# Substitutions in a minibinder against dihydrofolate reductase

The target is dihydrofolate reductase from the Patescibacteria group.

Target sequence: MSAELSLIVAHDDKLGIAKNGLIPWHISADLKHFKKITYGYPIIMGRKTHQTIGQPLPGRTNIVVTRDSNYSAPGCLITHSLDEAINLAQSHDDRELFVIGGGELYRQTIDQADRLYVTKIEGDFGCDTFFPDYSRFKLTSQTKSQEGDYHFSFITLENPSFDSAPGST

Starting binder sequence: MKEKYDNFDELLEAFEEEVKKIDPDNAGYYVQRKRFKYFPGLSDDATMEEVRKDFLATLEELKQ

A model of the two together, with the target as the first chain:
């Protein structure tokens, strides 16, 4: 049995996730939600996402995917392909593993993802990096929330290919 | 920067103002890293004084 592959993301009305390598919103509730979901599980990220975070996130196995054989990420496990990262994450946990960004890793993994954890943030924040279309995933949970002028929803979606397959469970 | 701040958000805002004087084009990058490092409930349990000292140390490094 292999761990489920989950993606976790916050995006705006245009599927935007970043602008000039930065998250253009500051929502404390989303950071708390991110920790609650990922704590105790392996997290997989690209080099640019690691550079944005700047240090390993505590309580999680931090795995960085980069083609740069000289890349240094103290406190993280460095891998050089998506398949290597997924295999390494699975050796650390048999329940669930998380892709946390960026846009390229989301694009490469979404078709094989079992679950999406999405924070939908109302508005257009002028992003230049985007999450892929996920309209085929089935909504299973939604909670509306607000922080200051930010309006957002925490939603969970499941891959219907596994739920609708004959004999899956 | 002040000797004391009431909360993390005030301290981070003061840090951002100082970084903008030194390296305005990258201020958002430095601020975001500090937010990920010290946001309560996400990362390390640091006191406000420990956070302030780290911010001051970072400002000193950026001036070089």
């Amino acid at each position: 049995m292999s761990a489920e592959l989950s993606l976790i993301v916050a995006h705006d009305d245009k599927l935007g996730i970043a602008k000039n390598g930065l998250i253009p919103w500051h929502i404390s509730a989303d950071l708390k939600h991110f920790k609650k979901i990922t704590y105790g599980y392996p997290i997989i990220m690209g080099r640019k996402t690691h550079q944005t975070i700047g240090q390993p996130l505590p309580g999680r196995t931090n795995i960085v995917v980069t083609r740069d054989s000289n890349y240094s990420a103290p406190g993280c496990l460095i891998t050089h392909s998506l398949d290597e990262a997924i295999n390494l994450a699975q050796s650390h946990d048999d329940r669930e593993l998380f892709v946390i960004g960026g846009g390229e890793l989301y694009r490469q993994t979404i078709d094989q993802a079992d679950r999406l954890y999405v924070t939908k943030i109302e508005g257009d924040f002028g992003c230049d990096t985007f999450f892929p279309d996920y309209s085929r995933f089935k909504l299973t949970s939604q909670t509306k929330s607000q922080e200051g002028d930010y309006h957002f929803s925490f939603i969970t979606l499941e891959n219907p290919s596994f739920d609708s397959a004959p004999g899956s469970t | 920067m002040k000797e004391k701040y009431d909360n993390f958000d005030e301290l981070l805002e003061a840090f951002e103002e100082e970084v903008k004087k030194i390296d305005p084009d990258n201020a958002g990058y430095y601020v975001q890293r500090k937010r990920f490092k010290y946001f309560p409930g996400l990362s390390d349990d640091a006191t406000m004084e420990e956070v302030r000292k780290d911010f001051l140390a970072t400002l000193e490094e950026l001036k070089q």

All structures and outcomes described here are computed predictions, and none has been tested experimentally.

## 1. L42→M

The starting design serves as the first template. Its loop residue L42, which rests against target K35, is replaced by methionine. The substitution is predicted to be harmless but brings no gain, so the template keeps L42. M42 lies against target P58 instead, apparently trading one contact for another of similar value.

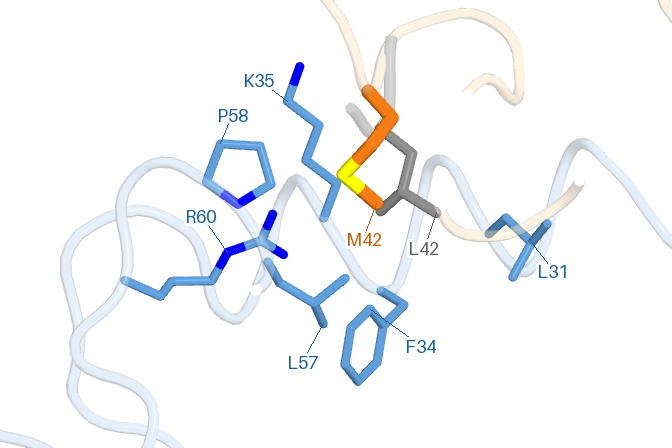
L42→M near target K35 and P58, with the old side chain in gray, the new one in orange and target residues in blue. Only one of the repeated predictions is pictured each time, with dashes for its possible hydrogen bonds; the text follows the consensus of the predictions, so the two can differ.

## 2. G41→R

Binder G41 sits in the same loop and hydrogen bonds through its backbone to target K35. With arginine here, predicted binding is weaker. The variant cannot be placed reliably on the target, so its contacts are unknown. Glycine allows backbone conformations that are difficult for other residues, and the loop may need one to make this bond.

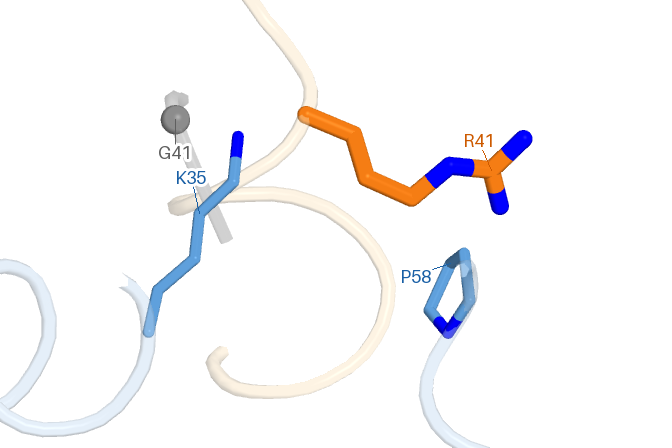
G41→R beside target K35 and P58, with the variant superimposed on the template's pose.

## 3. R33→H + F36→R

Both substitutions fall in binder helix 2, where R33 hydrogen bonds to the backbone of target Q51 and touches G54, and F36 contacts target I23 and I53. The pair is computed to be unfavorable, and no dependable binding arrangement emerges. A charge between two isoleucines is probably costly, and histidine may be too short to reach Q51, but the two effects cannot be separated.

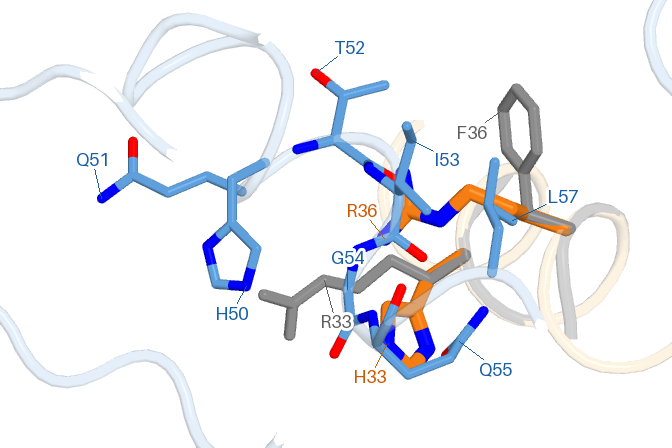
R33→H + F36→R near target Q51, I53 and G54, with the variant overlaid on the template's pose.

## 4. Q32→R

Q32, in binder helix 2, fits against target L22, I23 and T52 and hydrogen bonds to the I23 backbone. The arginine variant is expected to be a weaker binder. Its position on the target is uncertain. A longer, charged side chain may not fit where the neutral amide meets the target backbone.

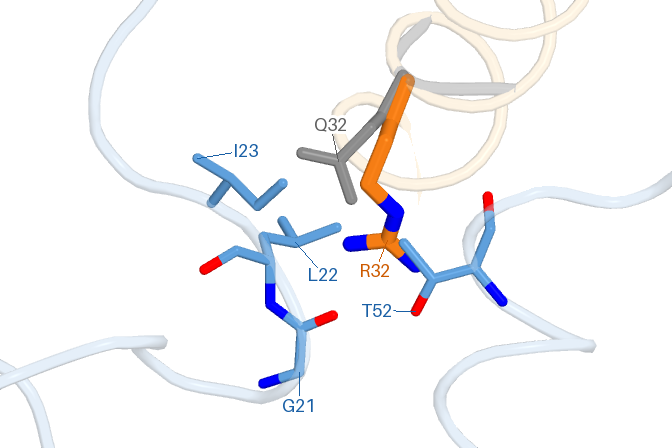
Q32→R among target L22, I23 and T52, with the variant placed in the template's pose.

## 5. Q32→L + R33→S

This variant changes binder Q32 and R33, which hydrogen bond to the target backbone at I23 and Q51, respectively. Together the substitutions are predicted to be harmful, and the complex is too uncertain for contacts to be assigned. Leucine has no polar group in its side chain and serine has little reach, so the loss of either bond, or both, could be responsible.

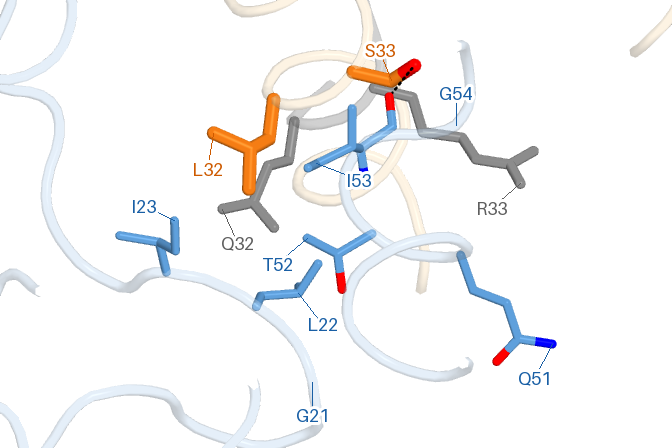
Q32→L + R33→S with target L22, I23, Q51 and G54.

## 6. G28→A

Alanine replaces G28, a residue of binder helix 2 that only grazes target L22. Predicted binding is essentially unchanged, and the substitution is not carried forward. A28 makes the same marginal contact, while binder Q32 loses its close packing with target I23. The position seems to have room for a methyl group but little use for one.

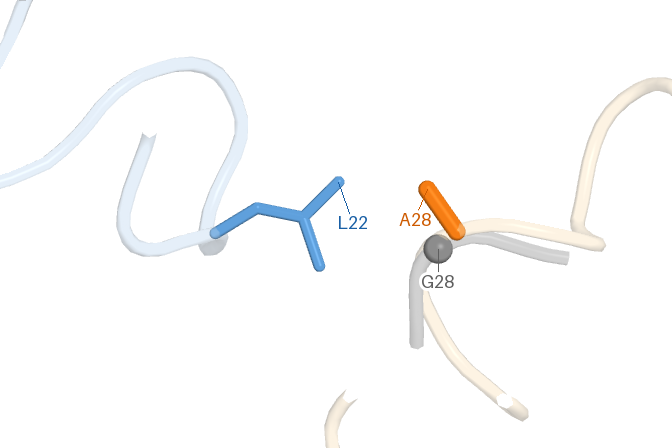
G28→A next to target L22.

## 7. R35→N + F36→A

In binder helix 2, R35 lies along target H26 and L31, and F36 meets target I23 and I53. Shortening both side chains is computed to be unfavorable and leaves no well-defined binding mode. Removing the phenyl ring plausibly uncovers a hydrophobic patch on the target, although the asparagine may also contribute.

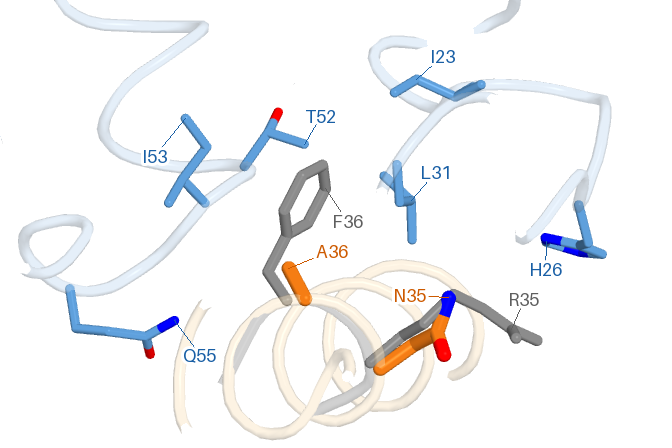
R35→N + F36→A near target I23, H26, L31 and I53, with the variant superimposed on the template's pose.

## 8. Q32→N

Asparagine keeps the amide with which binder Q32 bonds to the backbone of target I23, on a side chain one methylene shorter. Predicted binding is weaker, and the variant finds no reliable placement. An amide alone thus appears insufficient, perhaps because it must be held far enough from the helix to reach its partner.

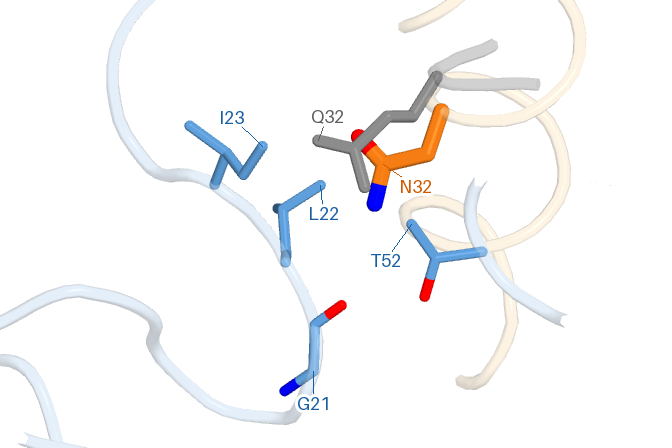
Q32→N with target G21, L22, I23 and T52.

## 9. Q32→T

Threonine, which is small, polar and branched, replaces binder Q32 at its contact with target L22, I23 and T52. The substitution is predicted to be harmful, so the starting design remains the template. The binding geometry is again unresolved. Taken with the arginine, asparagine and leucine-containing variants, this suggests that the site needs both the length of glutamine and its neutral, hydrogen-bonding tip.

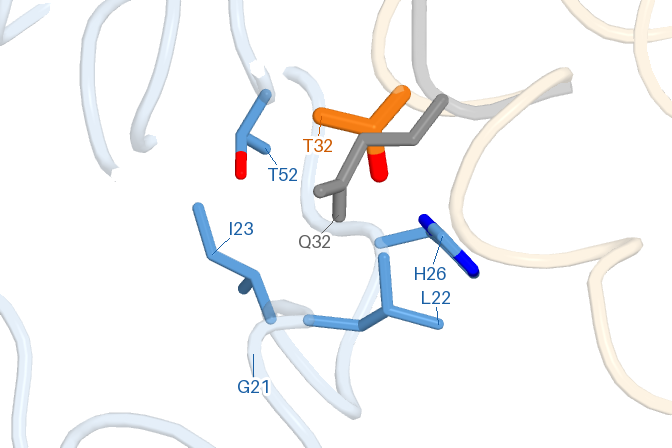
Q32→T with target L22, I23, H26 and T52.

## 10. P40→Q + L42→A

Binder P40, at the end of helix 2, has no consistent contact with the target, while L42 leans on target K35. The double variant is expected to be a stronger binder and becomes the template.

Q40 settles against target F34, K35 and L57, hydrogen bonds to the backbone of target L31, and bonds to target R60 through both its side chain and its backbone. A42 only brushes target K35 and P58. The new contacts make position 40 the likelier source of the gain, and removing proline may also free the backbone, but neither substitution is tested alone.

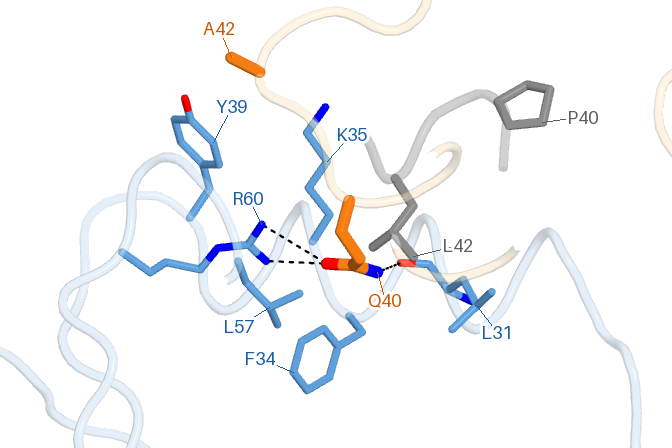
P40→Q + L42→A near target L31, F34, K35, L57 and R60, with the previous binder overlaid on the new pose.

## 11. Y29→F

This substitution removes the hydroxyl from Y29, which sits in binder helix 2 against target L22. The change is computed to be neutral, and the template retains tyrosine. F29 keeps the L22 contact, which suggests that the ring does the useful work against this hydrophobic residue.

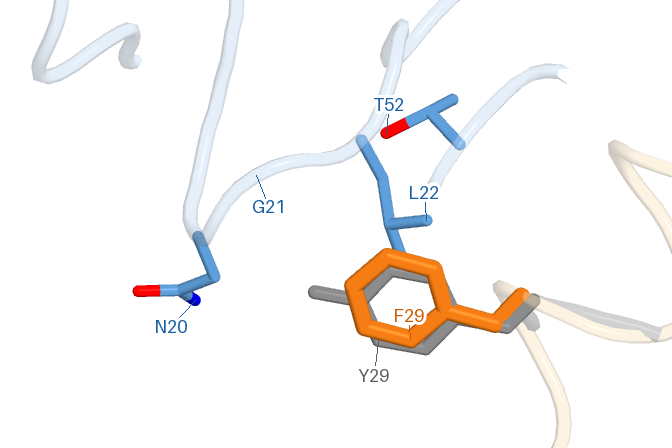
Y29→F beside target N20, G21, L22 and T52.

## 12. F36→Y + A42→R

In the current template, F36 contacts target I23, L31 and I53, and A42 lightly touches target K35 and P58. Introducing tyrosine and arginine weakens predicted binding, and neither is kept. Y36 still meets L31 and I53 but loses I23, while R42 makes only glancing contact with target K35 and Y39. A hydroxyl may be poorly suited to the aliphatic patch, or the arginine may be repelled by K35; this variant cannot distinguish the two.

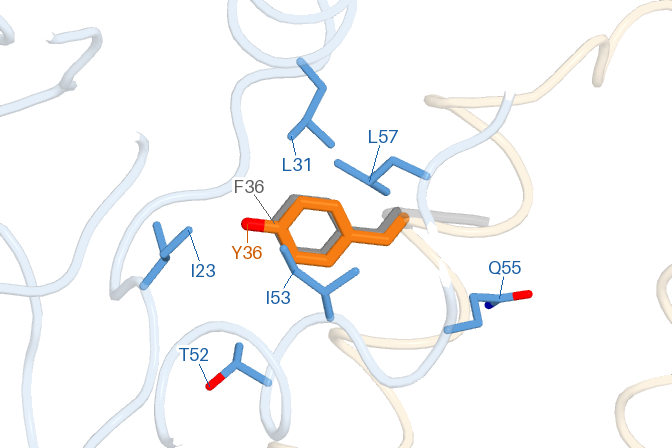
F36→Y among target I23, L31, I53 and L57.

## 13. R35→H

Binder R35, whose close contact in this template is target H26, is changed to histidine. The substitution is predicted to be helpful and enters the template. H35 nestles against target H26, I27 and L31 and hydrogen bonds to target S28. A compact ring with polar nitrogens probably matches this partly polar, partly hydrophobic surface better than a long, flexible cation does.

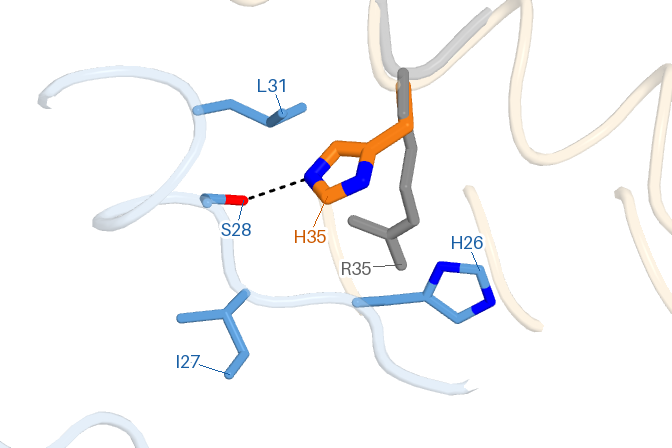
R35→H with target H26, I27, S28 and L31.

## 14. Y29→R + K37→F

On binder helix 2, Y29 now rests against target L22 and T52, and K37 just reaches target Q55. Replacing both is computed to be unfavorable, leaving the template as it is. F37 makes fuller contact with Q55, but R29 loses T52 and scarcely meets L22. Since phenylalanine is tolerated at position 29, loss of the aromatic ring is a reasonable explanation, though a cost from F37 cannot be excluded.

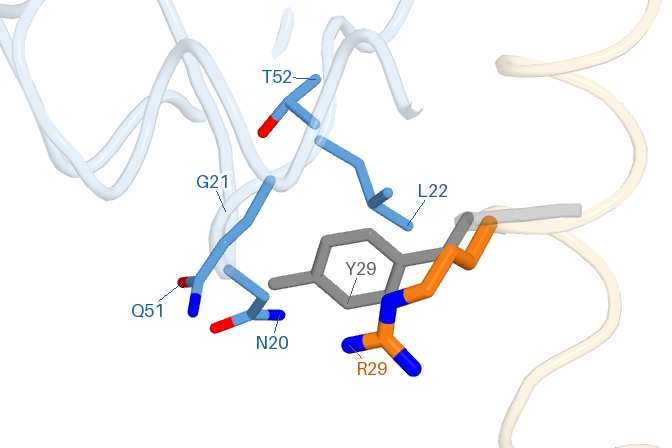
Y29→R near target L22, Q51 and T52.

## 15. Q40→M

Binder Q40 hydrogen bonds to target R60 and the L31 backbone, and it contacts target F34, K35 and L57. With methionine in its place, predicted binding is stronger, and the variant becomes the template.

M40 gives up the side-chain hydrogen bonds, keeps the backbone bond to R60, and lies among target L31, F34, I53 and L57. These residues are all hydrophobic, so a flexible nonpolar chain likely suits them better than an amide that must shed water to enter. Changes elsewhere may also matter. Binder D9 and H35 gain hydrogen bonds to target H26, and D9 is no longer near the like charge of target E147. Target T52 now contacts binder F36 instead of Y29 and Q32.

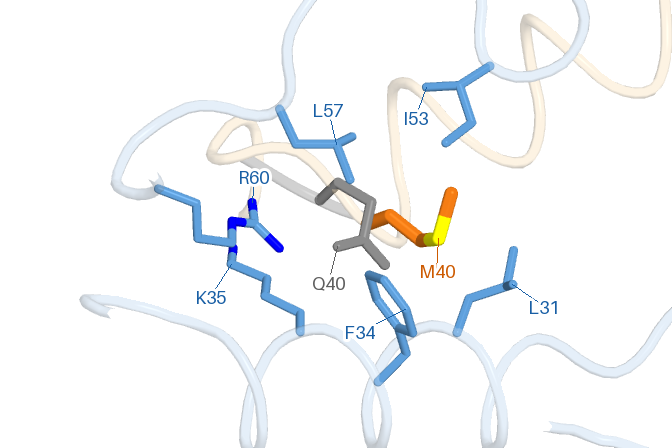
Q40→M among target L31, F34, I53, L57 and R60.

## 16. F36→L

Leucine replaces binder F36, which at this stage spans target I23, L31, T52 and I53. The variant is expected to be a weaker binder, and the template keeps phenylalanine. L36 retains L31, T52 and I53 but no longer reaches I23, the contact also lost with tyrosine. Hydrophobicity alone seems insufficient here, and the size and shape of the phenyl ring probably matter.

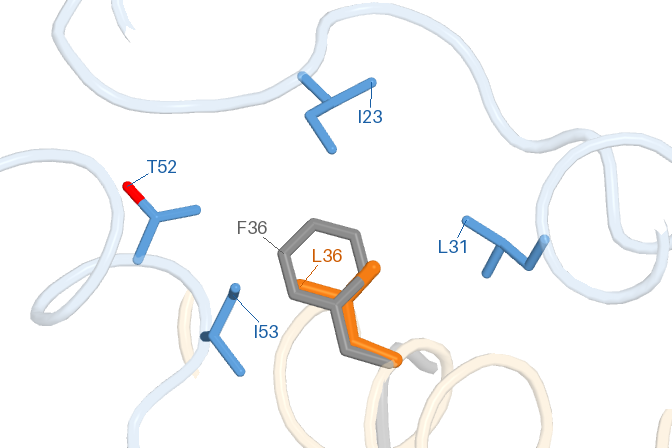
F36→L with target I23, L31, T52 and I53.

## The final design and what the predictions favor

The best design is variant 15, which differs from the start by R35→H + P40→M + L42→A. Its predicted binding is far stronger than that of the starting design, and its interface is modelled with confidence.

Final binder sequence: MKEKYDNFDELLEAFEEEVKKIDPDNAGYYVQRKHFKYFMGASDDATMEEVRKDFLATLEELKQ

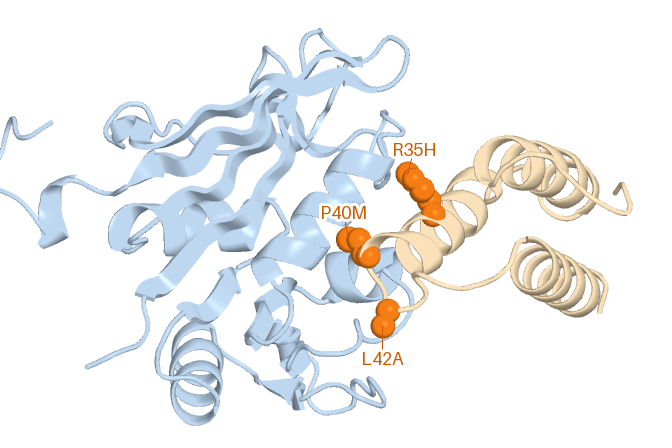
The final complex, with the target in pale blue, the binder in pale orange and the side chains that differ from the start as orange spheres.

The predictions favor a binder whose second helix covers the hydrophobic surface formed by target I23, L31, F34, I53 and L57. Of the residues tried, phenylalanine does this best at binder position 36 and methionine at position 40, with binder F39 lying against target S28, L31 and K32. Around this core they favor polar side chains of suitable reach: glutamine at 32 for the target I23 backbone, and histidine at 35 for target H26 and S28. Binder R33 bonds to the target Q51 backbone, although its contribution is never isolated.

At the edges, binder position 29 accepts tyrosine or phenylalanine against target L22. Binder G41 holds target K35 through a backbone hydrogen bond, joined by a salt bridge from binder D44, and alanine suffices at 42. The predictions argue against replacing Q32, shrinking F36 or making it polar, and putting arginine at 41. Every variant that introduces an arginine has weaker predicted binding, though several carry a second substitution. Within the hydrophobic pocket, a well-fitting nonpolar side chain is favored even at the cost of hydrogen bonds.